# A nanobody against the UPF0235 protein DVB33_08995

A valine near the end of the last helix marked the binding site on the target, the UPF0235 protein DVB33_08995 from a Verrucomicrobiota bacterium. All three CDR loops of the starting nanobody converged on it. Nothing was tested at the bench: the structures and their effects on binding were all computed.

Target sequence: MHDRKNHPSNDSSNGVTRPSLPPPAFITTQADGVTLAIKLQPRASKNEIGESLGCQLRVKVTAAPVDSAANEALLHLLAETLDHPRSKMELIRGHTARQKIVKIYGITAAAIAQRLVGE

Starting nanobody: QVQLVETGGGLVQAGGSLRLSCAASGRIFSGSPIAWFRQAPGTEREFVALISRIGFRLYADSVKGRFVISRDNDKNMAYLQMNSLKSEDTAIYYCGALTPVRVNTDGFEFEEIYWGQGTQVTVSS

Predicted complex (target, then binder):
Amino acid sequence: MHDRKNHPSNDSSNGVTRPSLPPPAFITTQADGVTLAIKLQPRASKNEIGESLGCQLRVKVTAAPVDSAANEALLHLLAETLDHPRSKMELIRGHTARQKIVKIYGITAAAIAQRLVGE
Amino acid sequence: QVQLVETGGGLVQAGGSLRLSCAASGRIFSGSPIAWFRQAPGTEREFVALISRIGFRLYADSVKGRFVISRDNDKNMAYLQMNSLKSEDTAIYYCGALTPVRVNTDGFEFEEIYWGQGTQVTVSS
Repeated sequence: MHDRKNHPSNDSSNGVTRPSLPPPAFITTQADGVTLAIKLQPRASKNEIGESLGCQLRVKVTAAPVDSAANEALLHLLAETLDHPRSKMELIRGHTARQKIVKIYGITAAAIAQRLVGE
Repeated sequence: QVQLVETGGGLVQAGGSLRLSCAASGRIFSGSPIAWFRQAPGTEREFVALISRIGFRLYADSVKGRFVISRDNDKNMAYLQMNSLKSEDTAIYYCGALTPVRVNTDGFEFEEIYWGQGTQVTVSS
């Protein structure tokens, strides 16, 4: 990956005038969808998608962690943010932990990235 | 038609901190991802950090854990808090409003729409 960027282009193979970033490490491609590595922060002041943090995406929810409410808030926020059915999302790891894995069926890593960055 | 203005650069010792500001005029701020890039002499402009409209943040590996990007949509401002500065952070820093976003198998591509004139950051040892 070579960094030629940001000016009226010449037409070399590395002469892209637009910046380029690698895919986020928290998304892992699967045959039937993706998994997202999540670090959940419950009892936050608002629901929001945060930043890429190492290999995890920080997600904040207002819900308390005690009664599965934080897990439901997480999946609902992801469905809303990605415009993708809640029924295609499954918490597969971390039901009682802040570090979670969410499986999302029927979507590509590219579509997720587009929704997170291009919105 | 629209301008972005970077401020807050200067000379700082290694280990120090600076906060850069990006002020937008016109309509480009709402809805666009805002990003910081930097360019040292004799190099190409490199990505530093991005914040999307919804608050999603990305960082280059070289600045993760040291830099924090934020935005205030009500004020049409974006900020880059730079901590634990190193000599290799010396560069002209640019903010830009980037849209549309395209994603391919190699990563994200952005179309540059608007850039500021830049602000110099110099980190002395």

Numbering runs sequentially along each chain, with no antibody scheme. That valine, the target's Val117, lay beside Leu116, with a proline-rich stretch from Pro19 to Pro24 on one side and a strand ending in Gly50 and Glu51 on the other. Each step made substitutions in the baseline, the best nanobody so far, and was compared with it.

## 1. Ile54Phe/Asp106Gln

In CDR2, Ile54 rested on the target's Leu116; in CDR3, Asp106 only grazed target residues 21 to 23. The variant was a poorer predicted binder and was dropped. Phe54 lay against the target's Thr81 instead, while Gln106 stayed peripheral, so the ring may have been too bulky to sit on Leu116.

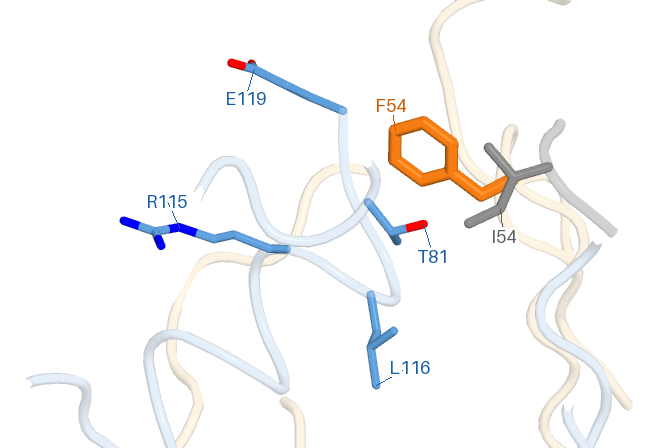
Ile54Phe near Thr81 and Leu116, with the old side chain gray, the new one orange and target residues blue. Dashes in these pictures mark polar contacts in a single prediction; a bond that most other predictions lack is treated as absent in the text.

## 2. Ile54Val/Phe108Trp

Alongside the shortening of Ile54, this step enlarged CDR3's Phe108, which covered the target's Leu21, Pro24, Ala113 and Val117 and paired backbones with Leu21. Predicted binding hardly moved, and the baseline stood. Val54 kept the target's Leu116 and added Thr81. Trp108 traded packing on Leu21 for Pro23 but retained the backbone bond, and nanobody Glu109 formed a salt bridge with target Arg18. Both replacements apparently preserved enough nonpolar contact.

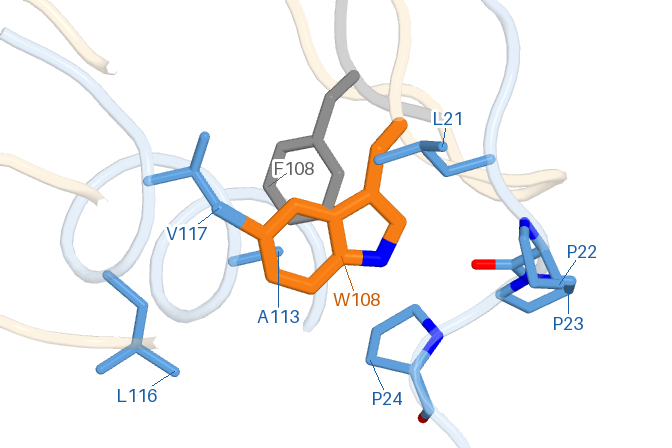
Phe108Trp among the target's Leu21, Pro23, Pro24, Ala113 and Val117.

## 3. Phe56Trp/Arg57Ile/Phe108Ile

CDR2's Phe56 sat among the target's Phe26, Leu57, Leu116 and Val117, and Arg57 made backbone hydrogen bonds to target Gly50 and Ser52. Replacing both, together with Phe108, was computed to be neutral, so nothing was retained. In a shifted pose, Trp56 lost the target's Leu57 but hydrogen-bonded to its Ser52. Ile57 reached target Glu51, and Ile108 packed only on Val117. Both kept their backbone bonds, which perhaps made these side chains exchangeable.

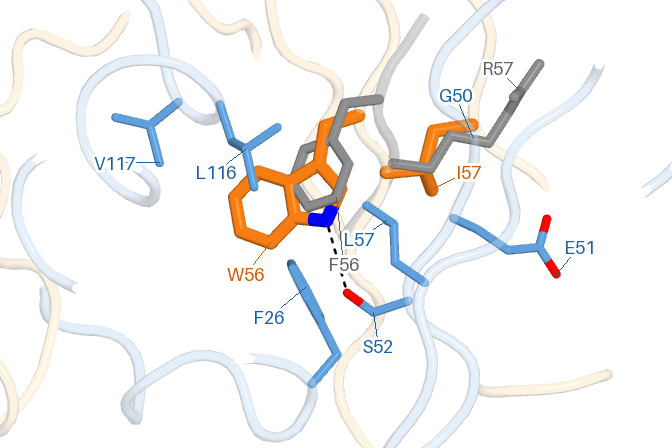
Phe56Trp/Arg57Ile with the target's Phe26, Gly50, Glu51, Ser52 and Leu116.

## 4. Phe56Tyr/Val101Pro/Phe110Asn

Two CDR3 residues changed along with Phe56. Val101 touched the target's Val117 and hydrogen-bonded through its backbone to Gln114; Phe110 covered target Pro19, Leu21 and Val117 and paired backbones with Pro19. By the model, this variant was far less likely to bind, and it was discarded. No reliable pose emerged. Proline lacks a backbone NH and asparagine makes a poor nonpolar cover, but no single substitution could be blamed.

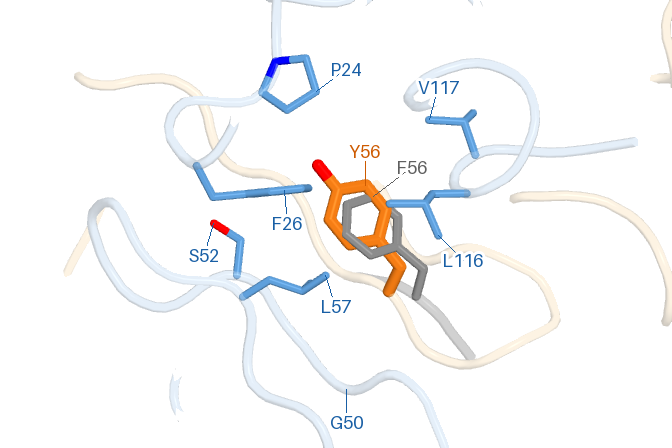
Phe56Tyr near the target's Phe26, Leu57, Leu116 and Val117.

## 5. Pro100Leu/Val103Ala

Within CDR3, Pro100 had no persistent contact, and Val103 leaned on the target's Ala110 and Ala113. The pair was expected to help and entered the baseline. Leu100 also found no lasting partner, but Ala103 settled against the target's Ala113 and Gln114, making a backbone hydrogen bond to the latter. The smaller side chain may have let the loop approach the helix, though removing the proline could also have relaxed it.

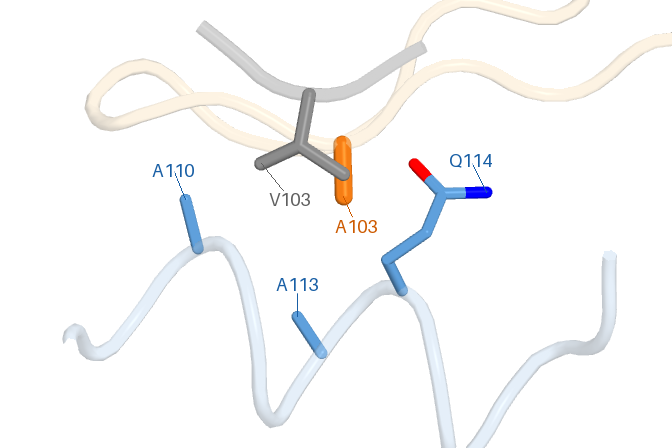
Val103Ala beside the target's Ala110, Ala113 and Gln114.

## 6. Phe56Arg/Glu111Gly

Phe56 now also reached the target's Ile49, whereas CDR3's Glu111 merely brushed target Arg18. The result was a much poorer predicted binder and was set aside. It had no dependable pose to inspect. Placing a charge in a hydrophobic pocket was the likelier cause, although glycine could have loosened CDR3.

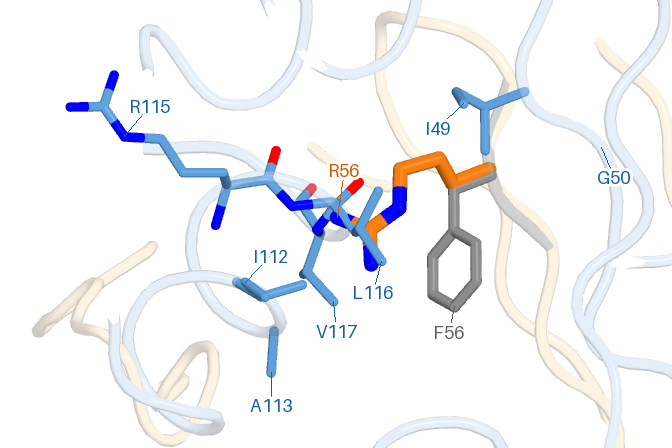
Phe56Arg, laid onto the earlier design's pose, near the target's Ile49, Leu116 and Val117.

## 7. Ile54Asn/Gly55Ser/Val101Arg

Ile54 and Val101 held the target's last helix at Leu116, Gln114 and Val117, while Gly55 skimmed its Ile49 and Gly50. These substitutions were computed to be strongly unfavorable, leaving the baseline unchanged. The pose moved: Asn54 left Leu116, Ser55 remained marginal, Arg101 found no stable partner, and Ala103 lost its bond to target Gln114. Polar side chains probably could not replace the two aliphatic ones against the helix.

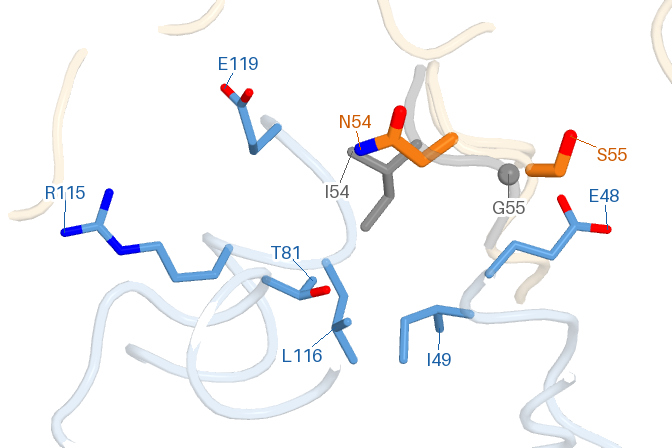
Ile54Asn/Gly55Ser near the target's Glu48, Ile49, Thr81 and Leu116.

## 8. Arg57Tyr/Leu58Val/Tyr59Glu

In this CDR2 stretch, Arg57 paired with the target's Gly50 and Ser52, both Arg57 and Tyr59 lay on its Glu51, and Leu58 grazed its Leu21 and Ser52. The change was expected to hurt badly and was not kept. As the nanobody shifted, Tyr57 lost the Gly50 bond, Val58 left Leu21, and Glu59 disengaged. Repulsion between Glu59 and the target's Glu51 plausibly added to the weakened backbone pairing.

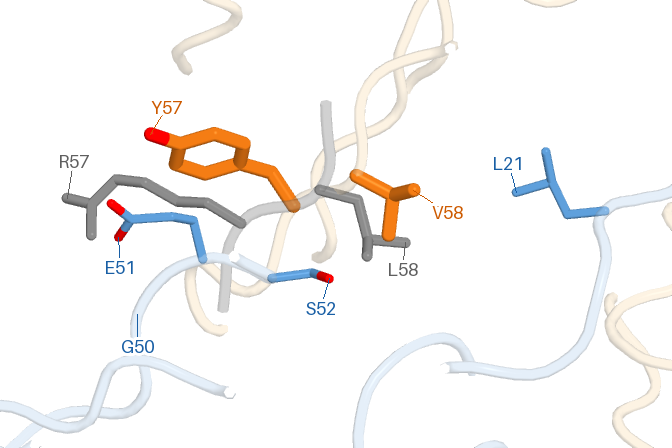
Arg57Tyr/Leu58Val with the target's Leu21, Gly50, Glu51 and Ser52.

## 9. Arg57Ala/Asp106Arg

Arg57 still paired with the target's Gly50 and Ser52, and Asp106 hovered near its Leu21, Pro22 and Pro23. This design was a better predicted binder and became the baseline. Ala57 preserved both backbone bonds and the contact with target Glu51, suggesting that the long side chain was dispensable. Arg106 remained peripheral, and Phe56 lost target Val117, so the contacts did not explain the gain.

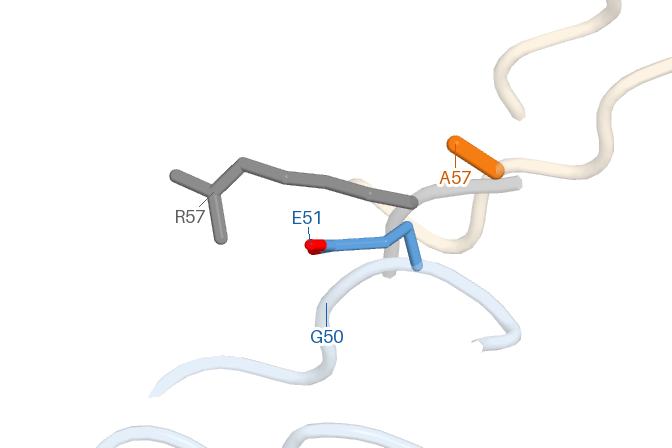
Arg57Ala beside the target's Gly50 and Glu51.

## 10. Phe56Met/Leu100Lys

Phe56 was enclosed by the target's Phe26, Ile49, Leu57 and Leu116; Leu100 lightly touched its Glu119. The model made this variant much less likely to bind, and it went no further. Met56 exchanged Leu116 for Val117, and Lys100 had no steady contact. Nanobody Pro33 and Val101 came off target Val117, and Ala57 lost its bond to Gly50. A flexible methionine may have braced CDR2 less well than a ring.

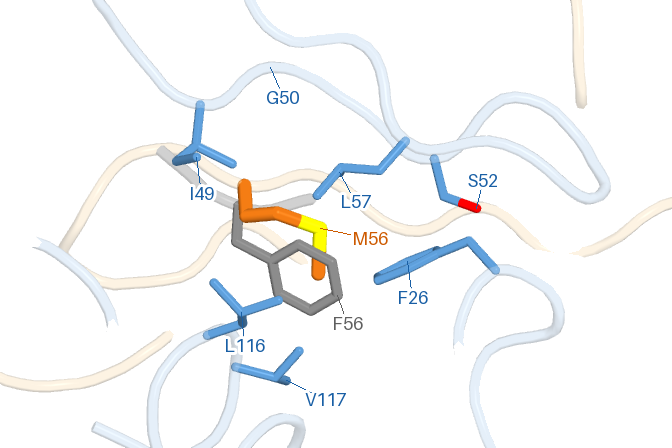
Phe56Met among the target's Phe26, Ile49, Leu57, Leu116 and Val117.

## 11. Ile54Val/Phe56Leu

Ile54 and Phe56 both rested on the target's Ile49 and Leu116. Trimming them was computed to be unfavorable, so the baseline stayed. Val54 touched target Thr81 and Leu116, while Leu56 kept Phe26 and Leu116 but lost Ile49 and Leu57. Since Val54 had been tolerated in step 2, an underfilled pocket at position 56 was the likelier explanation.

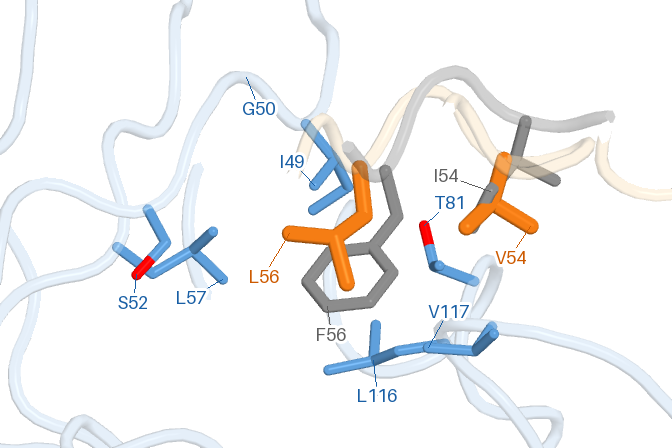
Phe56Leu/Ile54Val near the target's Ile49, Leu57, Thr81 and Leu116.

## 12. Arg106Gly/Phe108Trp

Arg106 skirted target residues 21 to 23, while Phe108 bridged from the target's Leu21 and Pro24 to Ala113 and Val117. The variant was about as likely to bind, by the model, and was not adopted. The pose shifted, with Gly106 just brushing Pro23. Trp108 kept the backbone bond and all its packing partners except Leu21, which probably left little net difference.

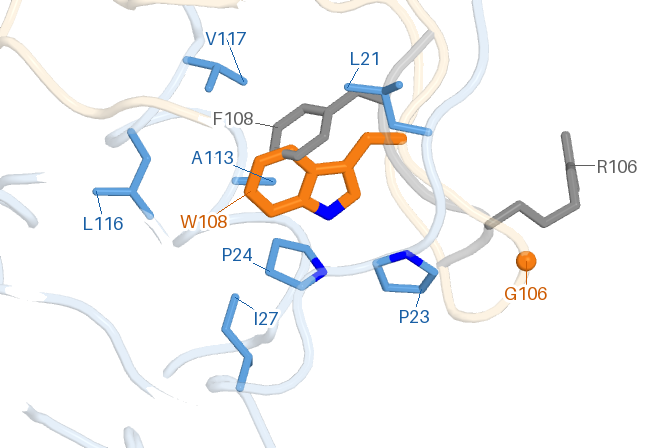
Arg106Gly/Phe108Trp near the target's Leu21, Pro23, Pro24 and Val117.

## 13. Phe56Tyr/Arg102Tyr/Asn104Thr

Phe56 occupied its hydrophobic pocket, and in CDR3, Arg102 and Asn104 grazed the target's Gln114 and Ala110, respectively. A far poorer predicted binder resulted and was abandoned. Tyr56 added the target's Ser52 and Val117, Tyr102 stayed marginal, and Thr104 lost touch. However, the pose moved and nanobody Phe110 lost its backbone bond to target Pro19. The hydroxyl may have suited the pocket poorly, consistent with step 4, though neither step isolated it.

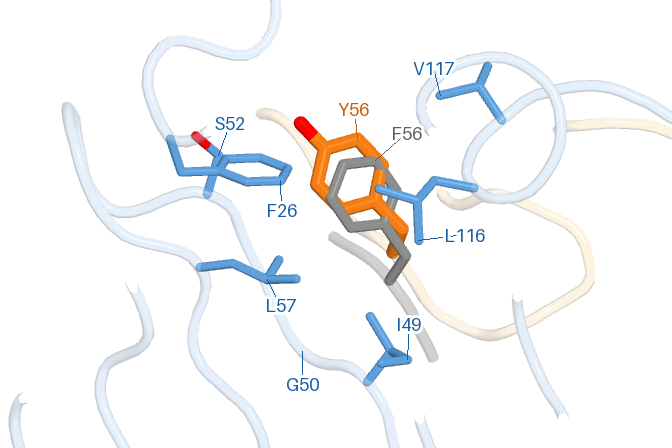
Phe56Tyr among the target's Phe26, Ile49, Ser52, Leu57 and Leu116.

## 14. Leu58Ile/Thr99Arg/Phe108Trp

Leu58 only brushed the target's Leu21 and Ser52, CDR3's Thr99 grazed its Glu119, and Phe108 still spanned Leu21 to Val117. The combination was computed to be favorable and was carried forward. In a shifted pose, Ile58 packed on target Leu21, Trp108 reached Pro23, and Arg99 stayed loosely near Glu119. Leu100 gained target Ala113 as Val101 released Gln114 and Val117. Trp108 had appeared in two neutral variants, so the gain may have needed Ile58 covering the Leu21 it vacated, or Arg99's charge.

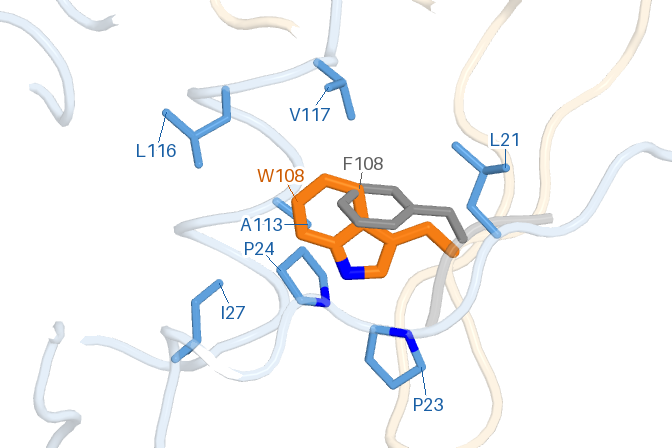
Phe108Trp with the target's Leu21, Pro23, Pro24, Ala113 and Val117.

## 15. Thr105Ile/Phe110Thr

Thr105 skimmed the target's Pro23, and Phe110 covered its Leu21 and Val117 while pairing backbones with Pro19. These substitutions were expected to hurt considerably and were left out. The nanobody moved, and although Ile105 found target Ala109, Thr110 merely rested on Pro19 without the backbone bond. Leu100 also came off the helix. As in step 4, a small polar residue probably could not do the ring's job.

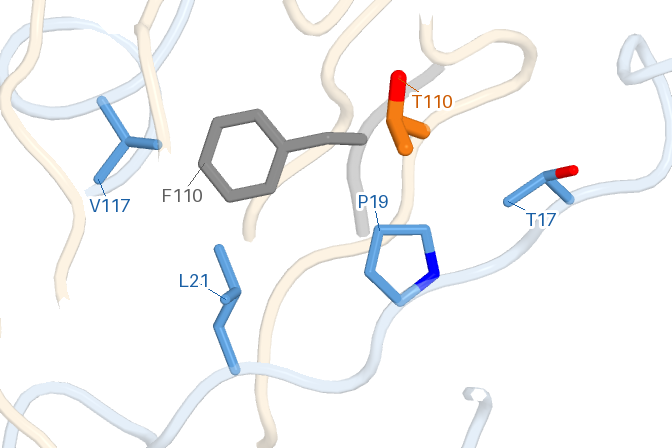
Phe110Thr near the target's Thr17, Pro19, Leu21 and Val117.

## The resulting nanobody

The best design came from step 14 and carried Arg57Ala/Leu58Ile/Thr99Arg/Pro100Leu/Val103Ala/Asp106Arg/Phe108Trp. It was a far better predicted binder than the starting nanobody, with a confidently modelled interface.

Final sequence: QVQLVETGGGLVQAGGSLRLSCAASGRIFSGSPIAWFRQAPGTEREFVALISRIGFAIYADSVKGRFVISRDNDKNMAYLQMNSLKSEDTAIYYCGALRLVRANTRGWEFEEIYWGQGTQVTVSS

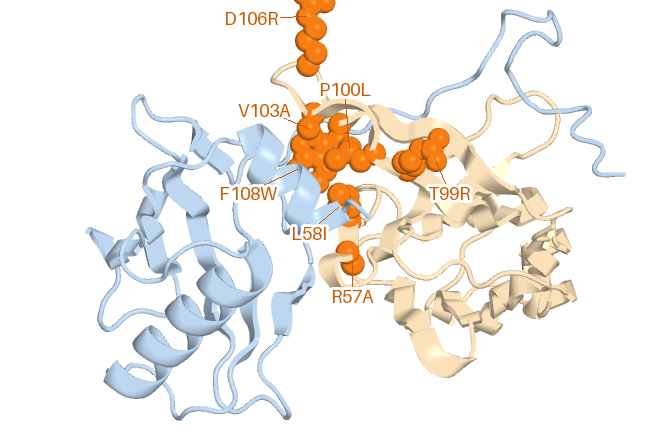
The whole final complex, with the target pale blue, the nanobody pale orange and side chains differing from the start as orange spheres.

## What the target wanted

The predictions favored nonpolar cover over the target's Leu21, Leu116 and Val117, framed by backbone hydrogen bonds. Nanobody Phe56 filled the pocket lined by target Phe26, Ile49, Leu57 and Leu116, with tryptophan the only tolerated alternative tried. Phe110 covered target Leu21 and Val117 and paired with Pro19. Position 108 accepted several hydrophobic residues, all preserving the backbone bond to Leu21.

Around these, the predictions favored isoleucine or valine at nanobody position 54, alanine at 57 with both backbone bonds intact, isoleucine at 58, tyrosine at 59, and Leu100, Val101 and Ala103 along CDR3. Because substitutions always came in groups, each preference remained an inference.

The predictions argued against tyrosine, arginine, methionine or leucine at nanobody position 56, small polar residues at 110, phenylalanine or asparagine at 54, proline or arginine at 101, and an acid facing the target's Glu51. Added charge appeared in the favored designs only at the rim, at nanobody positions 99 and 106.